# Mutating a nanobody against a bacterial nucleotidyltransferase domain protein

The target is a bacterial polymerase beta nucleotidyltransferase domain-containing protein.

Target sequence: MKYGLKDKYLKEIIKVLNGYKEIDEAVLFGSRALGNYKNTSDIDIALKGKSVTNFLTASLKSKIEDESIIPYFFDFIAYDKLNHRDLMEHIDKYGIRIYKRDDN

Starting nanobody, numbered sequentially along its chain: QLQLQESGPGLVKPSETLSLTCTVSGGGSINSIHFWGWIRQPPGKGLEWIGHILFGVITSYNPSLENRVTISVDTSKNQFSLKLSSVTAADTAVYYCARIDLYSDPPFDADVRGQGTLVTVSS

This is the structural model for those sequences.
């Protein structure tokens, strides 16, 4: 169990993310990355990739929440669209990469 | 639907502390990835960003106010609050609580805002 999540849930998250070519990396952030989460806390994931759009983040949220066995809500954000320096610094410094697409 | 509601005294004496609370309802979580903050509008003037908080712990404040402002959260009540110390007549304004858009730049835009509450600083 990592970040308050069973290994089977982490594996399922990674499997879903790998189905989207637009996603280069996924970084867990927020309370679960800081270690101050509650069991009911949302799963906050920053998606890196030039082609990641707000539409894709919304579509991914719907897919994983509706179609998986994972009993949590997700917040996906498009990292490359962020302009808030404090949030970007939090993700860069304390974020935990959970997925990286294997390409050159 | 997400709703934000300001509450607190409408009249504050000079040199005292202005204290407001924002209640978040309609499915929003104060611990979400959004910035929760305060904006004010003095009479006849434009909107002024006061500050915001992310994840209940990461604060950013307007440099002109930072020595007098505190934003904090009460996650059990899904509320966040503003305290502005040592107020003067210049702090008379309509105060809005807001969810700040994730993708905005300064001056930060609210994507959801409360109705606003007038706070008058007067003897």

All structures and binding outcomes here are computed predictions, and none has been measured in an experiment.

## 1. D101N+L102P

What happens when the binder's CDR3 loop takes D101N+L102P?

The variant is predicted to bind worse than the starting design, which remains the current lead. Originally, the backbones of binder D101 and L102 hydrogen-bond to target H84, and the leucine rests against target I77. The variant cannot be placed reliably on the target. Proline restricts the backbone and asparagine removes a charge, so either could disturb the loop.

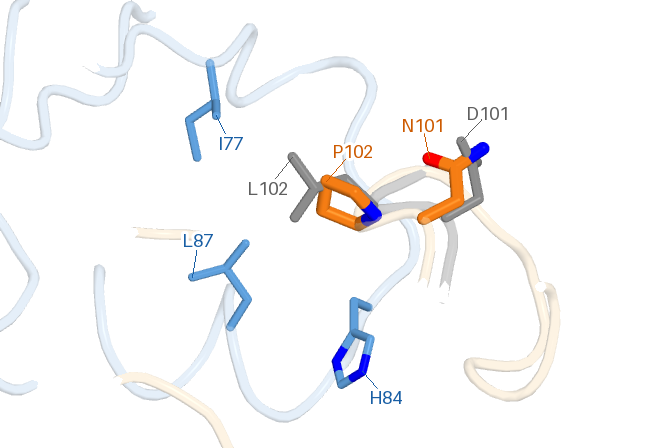
D101N+L102P is shown near target I77, H84 and L87, with old side chains in gray, new ones in orange and target residues in blue. In every panel, a dashed line is a polar contact in that particular model; a bond that most other predictions lack is treated as absent in the text.

## 2. S60K+Y103T

How does the binder fare with S60K in CDR2 and Y103T in CDR3?

This pair is predicted to weaken binding and is dropped. In the current lead, S60 hydrogen-bonds to target D86. Binder Y103 lies against target N54, K81 and L82, hydrogen-bonds to the backbone of target A78, and uses its own backbone to bond with target N83.

No dependable pose emerges for the variant. Lysine might seem a good partner for an aspartate, but threonine is too short to span the tyrosine's site. Lost packing is a plausible cause, though the mutations are not separated here.

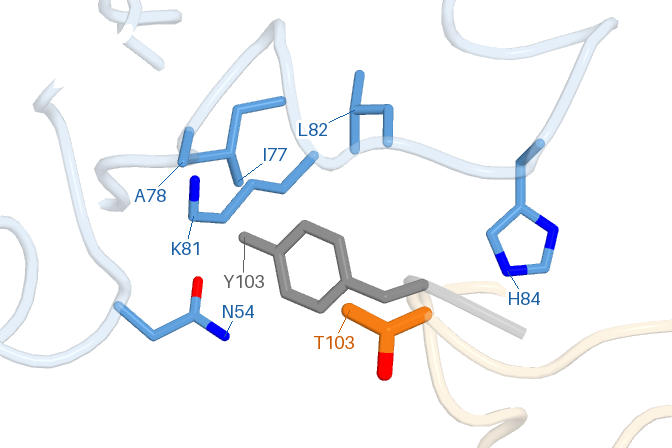
Y103T is shown among target N54, I77, A78, K81, L82 and H84.

## 3. I100N+L102P

What does I100N+L102P do to the binder's CDR3?

Predicted binding is about the same, so the current lead stays. Binder I100 only grazes target H84, and N100 has no lasting contact. P102 trades the leucine's packing and backbone hydrogen bond for light touches on target I77, L82, N83, H84 and L87. Binder Y103 picks up target I77, perhaps compensating, while binder F108 leaves target H84.

Since proline is tolerated here, the setback in variant 1 may come from D101N or from that particular combination.

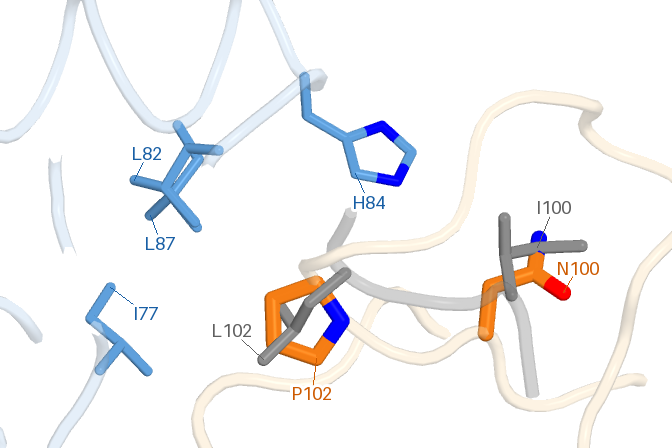
I100N+L102P is shown with target I77, L82, H84 and L87.

## 4. S60V

Does S60V, which replaces a small polar side chain with a nonpolar one, change the prediction?

The variant is about as likely to bind, by the model, and is not kept. Binder S60 hydrogen-bonds to target D86, whereas V60 simply sits against it. The bond appears dispensable, perhaps because water can satisfy the aspartate equally well.

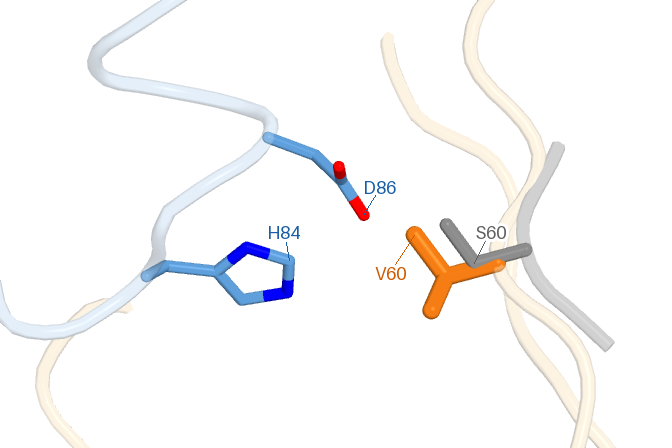
S60V is shown beside target H84 and D86.

## 5. V57Q+I100S

What follows when V57Q+I100S makes two hydrophobic binder positions polar?

The variant is predicted to bind far better and becomes the current lead. In CDR2, V57 has no stable contact, but the longer Q57 reaches target N36 and hydrogen-bonds to it. Amides suit each other because each can both donate and accept. In CDR3, S100 gives up the isoleucine's faint touch on target H84.

Elsewhere, binder L102 gains packing on target L87 and binder P106 on target N83, while binder F108 loses target H84. Both the new bond and a resettled CDR3 may contribute, so neither mutation can take sole credit.

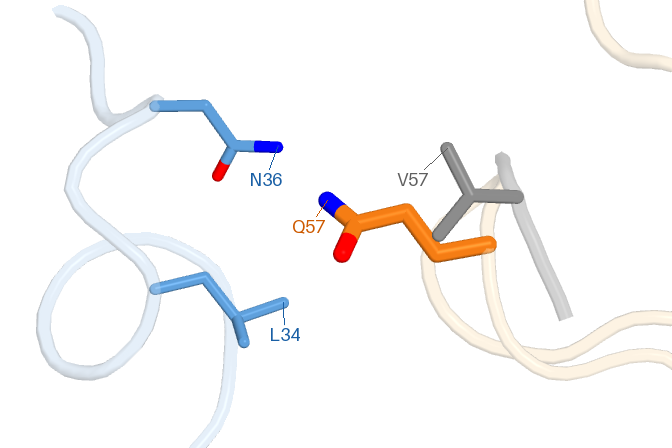
V57Q is shown near target L34 and N36.

## 6. Y103W+D105L

How does the new lead respond to Y103W+D105L?

It becomes far less likely to bind, by the model, and both mutations are discarded. In the current lead, Y103 fits among target N54, I77, A78, K81 and L82, and binder D105 hydrogen-bonds to target N83. The variant has no trustworthy bound arrangement. Tryptophan is bulkier and lacks the hydroxyl that bonds to the target A78 backbone, while a leucine side chain cannot hydrogen-bond. Either change could matter.

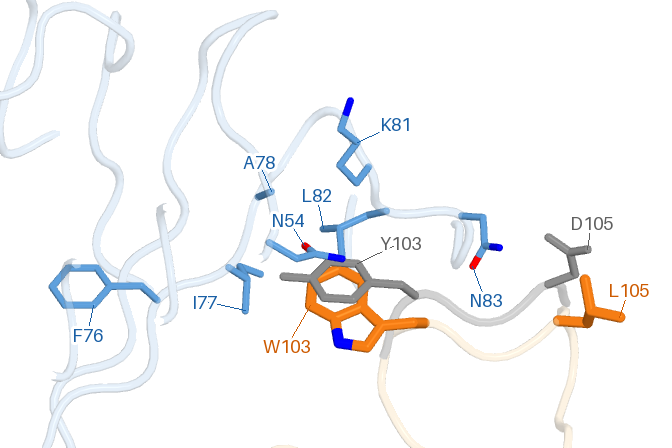
Y103W+D105L is shown with target N54, F76, I77, A78, K81, L82 and N83.

## 7. I33F+F55Y

What is the effect of enlarging side chains in CDR1 and CDR2 with I33F+F55Y?

Binding is predicted to weaken, and the current lead is unchanged. Binder F33 contacts target D75 and I77, as I33 does. Binder Y55 stays against target D44 and adds a hydrogen bond to it, but loses the phenylalanine's contact with target F29. Binder L102 also comes away from target I77 and L82.

The added bulk may displace neighboring packing, at a cost the new bond does not repay.

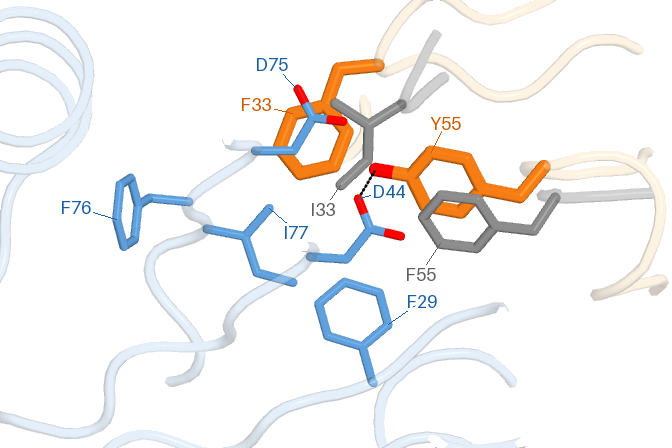
I33F+F55Y is shown with target F29, D44, D75, F76 and I77.

## 8. F55Q

What if F55Q replaces the binder's aromatic ring with an amide?

This mutation is predicted to strengthen binding, and it joins V57Q+I100S in the current lead. Binder F55 lies against target F29 and D44, whereas Q55 hydrogen-bonds to target D75. Binder Q57 also gains packing against target S31.

With the target's acidic D44 and D75 nearby, a flexible hydrogen-bond donor plausibly suits this spot better than a rigid ring. Because the mutation comes alone, the gain can be assigned to it.

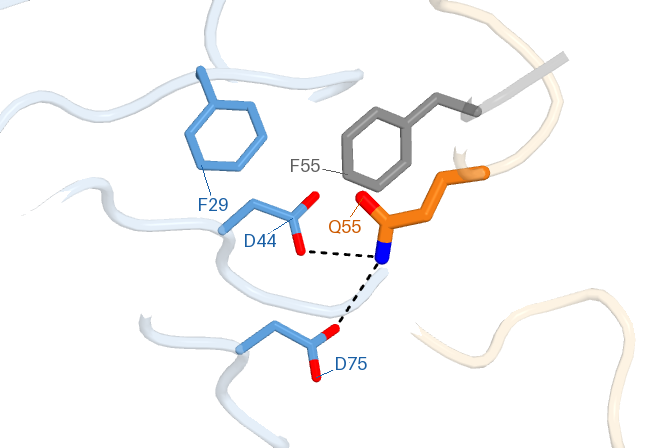
F55Q is shown near target F29, D44 and D75.

## 9. D105F

Does trading a CDR3 charge for a ring with D105F matter?

The model sees little difference in binding, so D105 stays. Its hydrogen bond to target N83 gives way to packing of F105 on the same residue, and binder P106 gains contact with target H84. The added packing may roughly offset the lost bond.

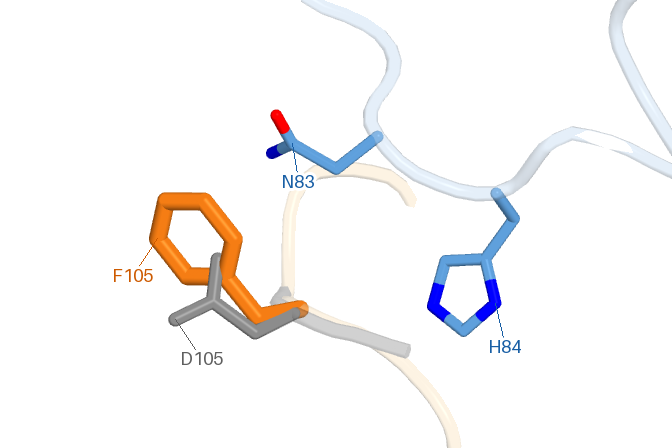
D105F is shown beside target N83 and H84.

## 10. N31L+D105F

What happens when N31L in the binder's CDR1 accompanies D105F?

Predicted binding is level with the current lead, and neither mutation is retained. Binder position 31 makes no persistent contact as either asparagine or leucine. F105 again rests on target N83 and binder P106 on target H84, while the backbone of binder S104 gains a hydrogen bond to target N83. Extra contacts need not add up to a better interface.

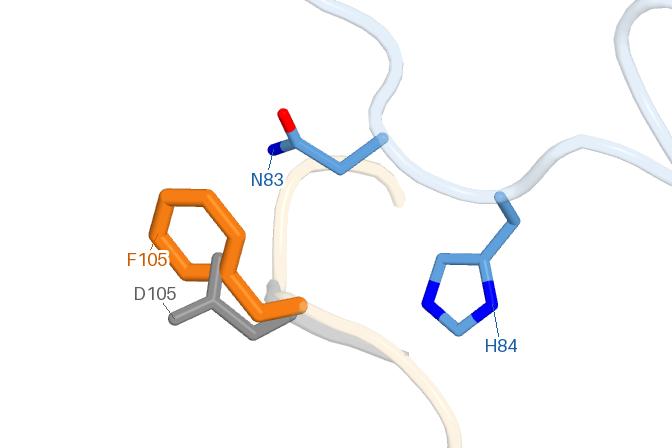
D105F from this pair is shown with target N83 and H84.

## 11. P107T

How does P107T, further along CDR3, affect the binder?

The variant is predicted to bind far worse and is set aside. Binder P107 only brushes target H84, and T107 has no regular partner, so direct contacts do not explain the size of the loss.

Nearby, binder Y103 loses its backbone hydrogen bond to target N83, binder P106 shifts from target N83 to H84, and the backbone of binder L102 gains a bond to target H84. This suggests that the rigid proline holds the loop in a useful shape.

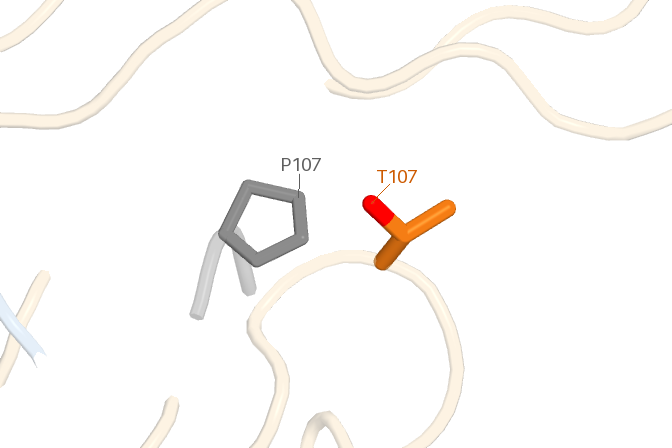
P107T is shown with the old binder laid onto the new pose and no target residue close enough to draw.

## 12. Y103D

What does Y103D do on its own?

It is predicted to weaken binding greatly, so the tyrosine stays. Binder D103 hydrogen-bonds to target N54, but the tyrosine's packing on target N54, A78, K81 and L82 disappears, along with the bonds to target A78 and N83. A short, charged side chain apparently cannot fill this site, even with a target lysine nearby. This variant isolates the importance of Y103.

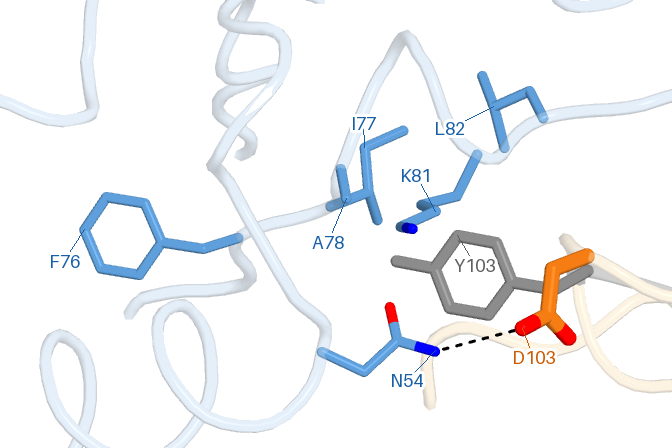
Y103D is shown among target N54, F76, I77, A78, K81 and L82.

## 13. L54H+Y103F

Where does L54H+Y103F leave the binder?

By the model, it is far less likely to bind, and the pair is rejected. No convincing pose is found. Phenylalanine keeps the ring of binder Y103 but lacks the hydroxyl that bonds to the target A78 backbone. Histidine puts a polar ring where binder L54 meets the hydrophobic target L87. Either could be costly, so the result does not prove that the hydroxyl is essential.

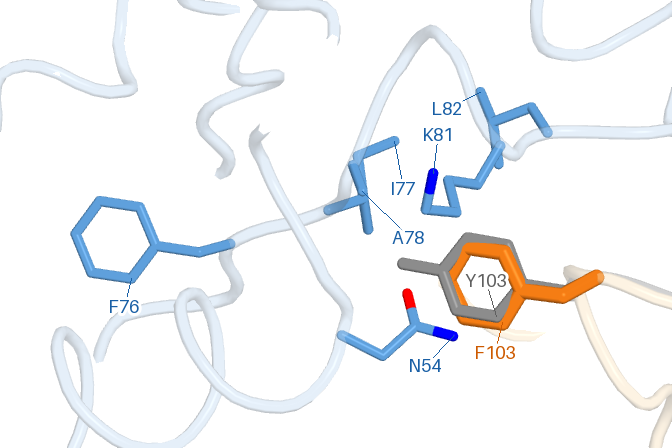
Y103F is shown with target N54, F76, I77, A78, K81 and L82.

## 14. S60A+D105E

What comes of removing a hydroxyl and lengthening an acid with S60A+D105E?

Predicted binding hardly moves, and the current lead stands. Binder A60 still touches target D86 without the serine's hydrogen bond. Binder E105 loses the aspartate's bond to target N83 and only skims target N83 and H84. As in variants 4 and 9, these side-chain bonds seem to contribute little.

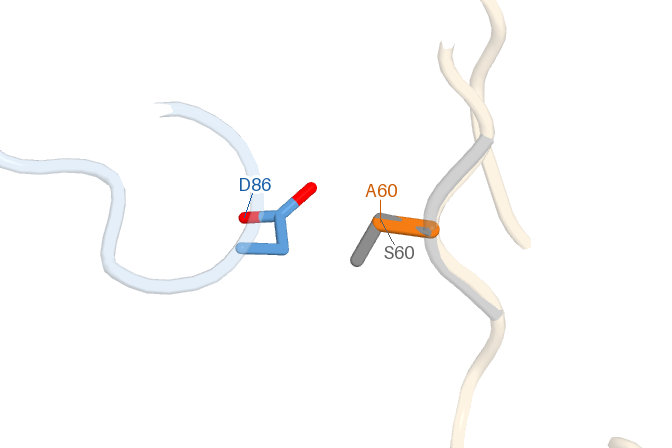
S60A is shown beside target D86.

## 15. S60G+Y103Q

How does S60G+Y103Q compare with the current lead?

It is predicted to bind much worse and is not carried forward. The model finds no settled pose, so new contacts cannot be read. Glycine removes the side chain that meets target D86 and loosens the backbone, while glutamine lacks the ring that lies against target K81 and L82. Since binder position 60 tolerates valine and alanine, Y103Q is the likelier cause, though glycine may contribute.

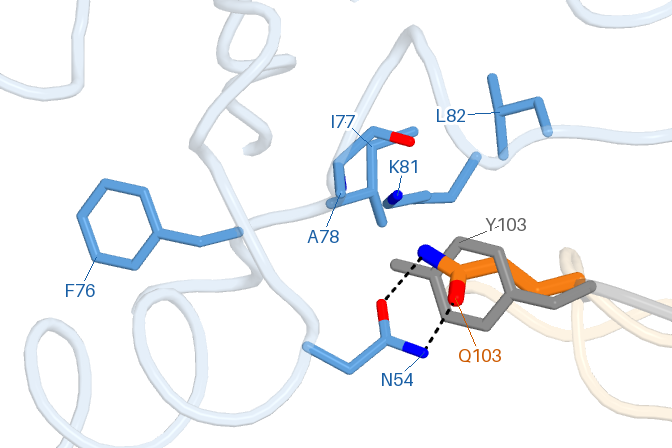
Y103Q is shown among target N54, F76, I77, A78, K81 and L82.

## 16. Y103Q+P106D

What results from Y103Q+P106D, both in CDR3?

A large weakening of binding is predicted, and the current lead is kept. Again, the binder cannot be positioned with confidence. Besides losing Y103, it exchanges the proline that rests on target N83 for a more flexible, charged residue. The result fits the other tyrosine replacements, but the share due to P106D is unknown.

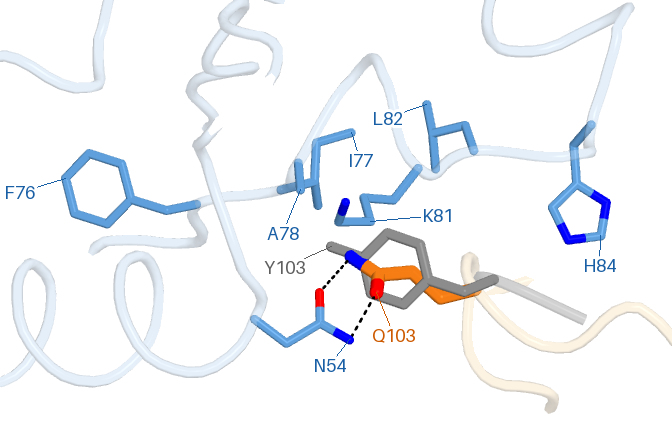
Y103Q is shown with target N54, F76, I77, A78, K81, L82 and H84.

## The final design and what the predictions favor

The best design is variant 8, carrying F55Q+V57Q+I100S. It is predicted to bind far better than the starting nanobody, with moderate confidence in the modelled interface.

Final sequence: QLQLQESGPGLVKPSETLSLTCTVSGGGSINSIHFWGWIRQPPGKGLEWIGHILQGQITSYNPSLENRVTISVDTSKNQFSLKLSSVTAADTAVYYCARSDLYSDPPFDADVRGQGTLVTVSS

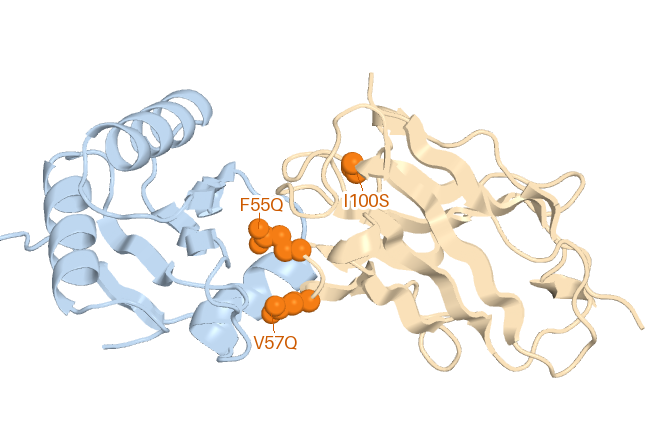
The final complex is shown with the target in pale blue, the binder in pale orange and the side chains that differ from the start as orange spheres.

In CDR3, the predictions favor tyrosine at binder position 103, with its ring against target N54, A78, K81 and L82 and its hydroxyl reaching the A78 backbone. They also favor proline at 107, probably for loop shape. In CDR2, they favor glutamine at 55, facing target D75. Glutamine at 57, facing target S31 and N36, and serine at 100 are supported as a pair.

Hydrophobic side chains supply much of the remaining modelled contact. Binder F35, L54, I58 and L102 gather around target L87, binder I33 and L102 meet target I77, and binder P106 meets target N83, although none is mutated alone. Binder position 60 accepts serine, alanine or valine, and 105 accepts aspartate, glutamate or phenylalanine, with little predicted difference.

The predictions argue against replacing binder Y103 or P107, and against enlarging positions 33 and 55 together. They favor keeping the tyrosine anchor and the surrounding packing intact while offering flexible amides to the target's polar residues opposite CDR2.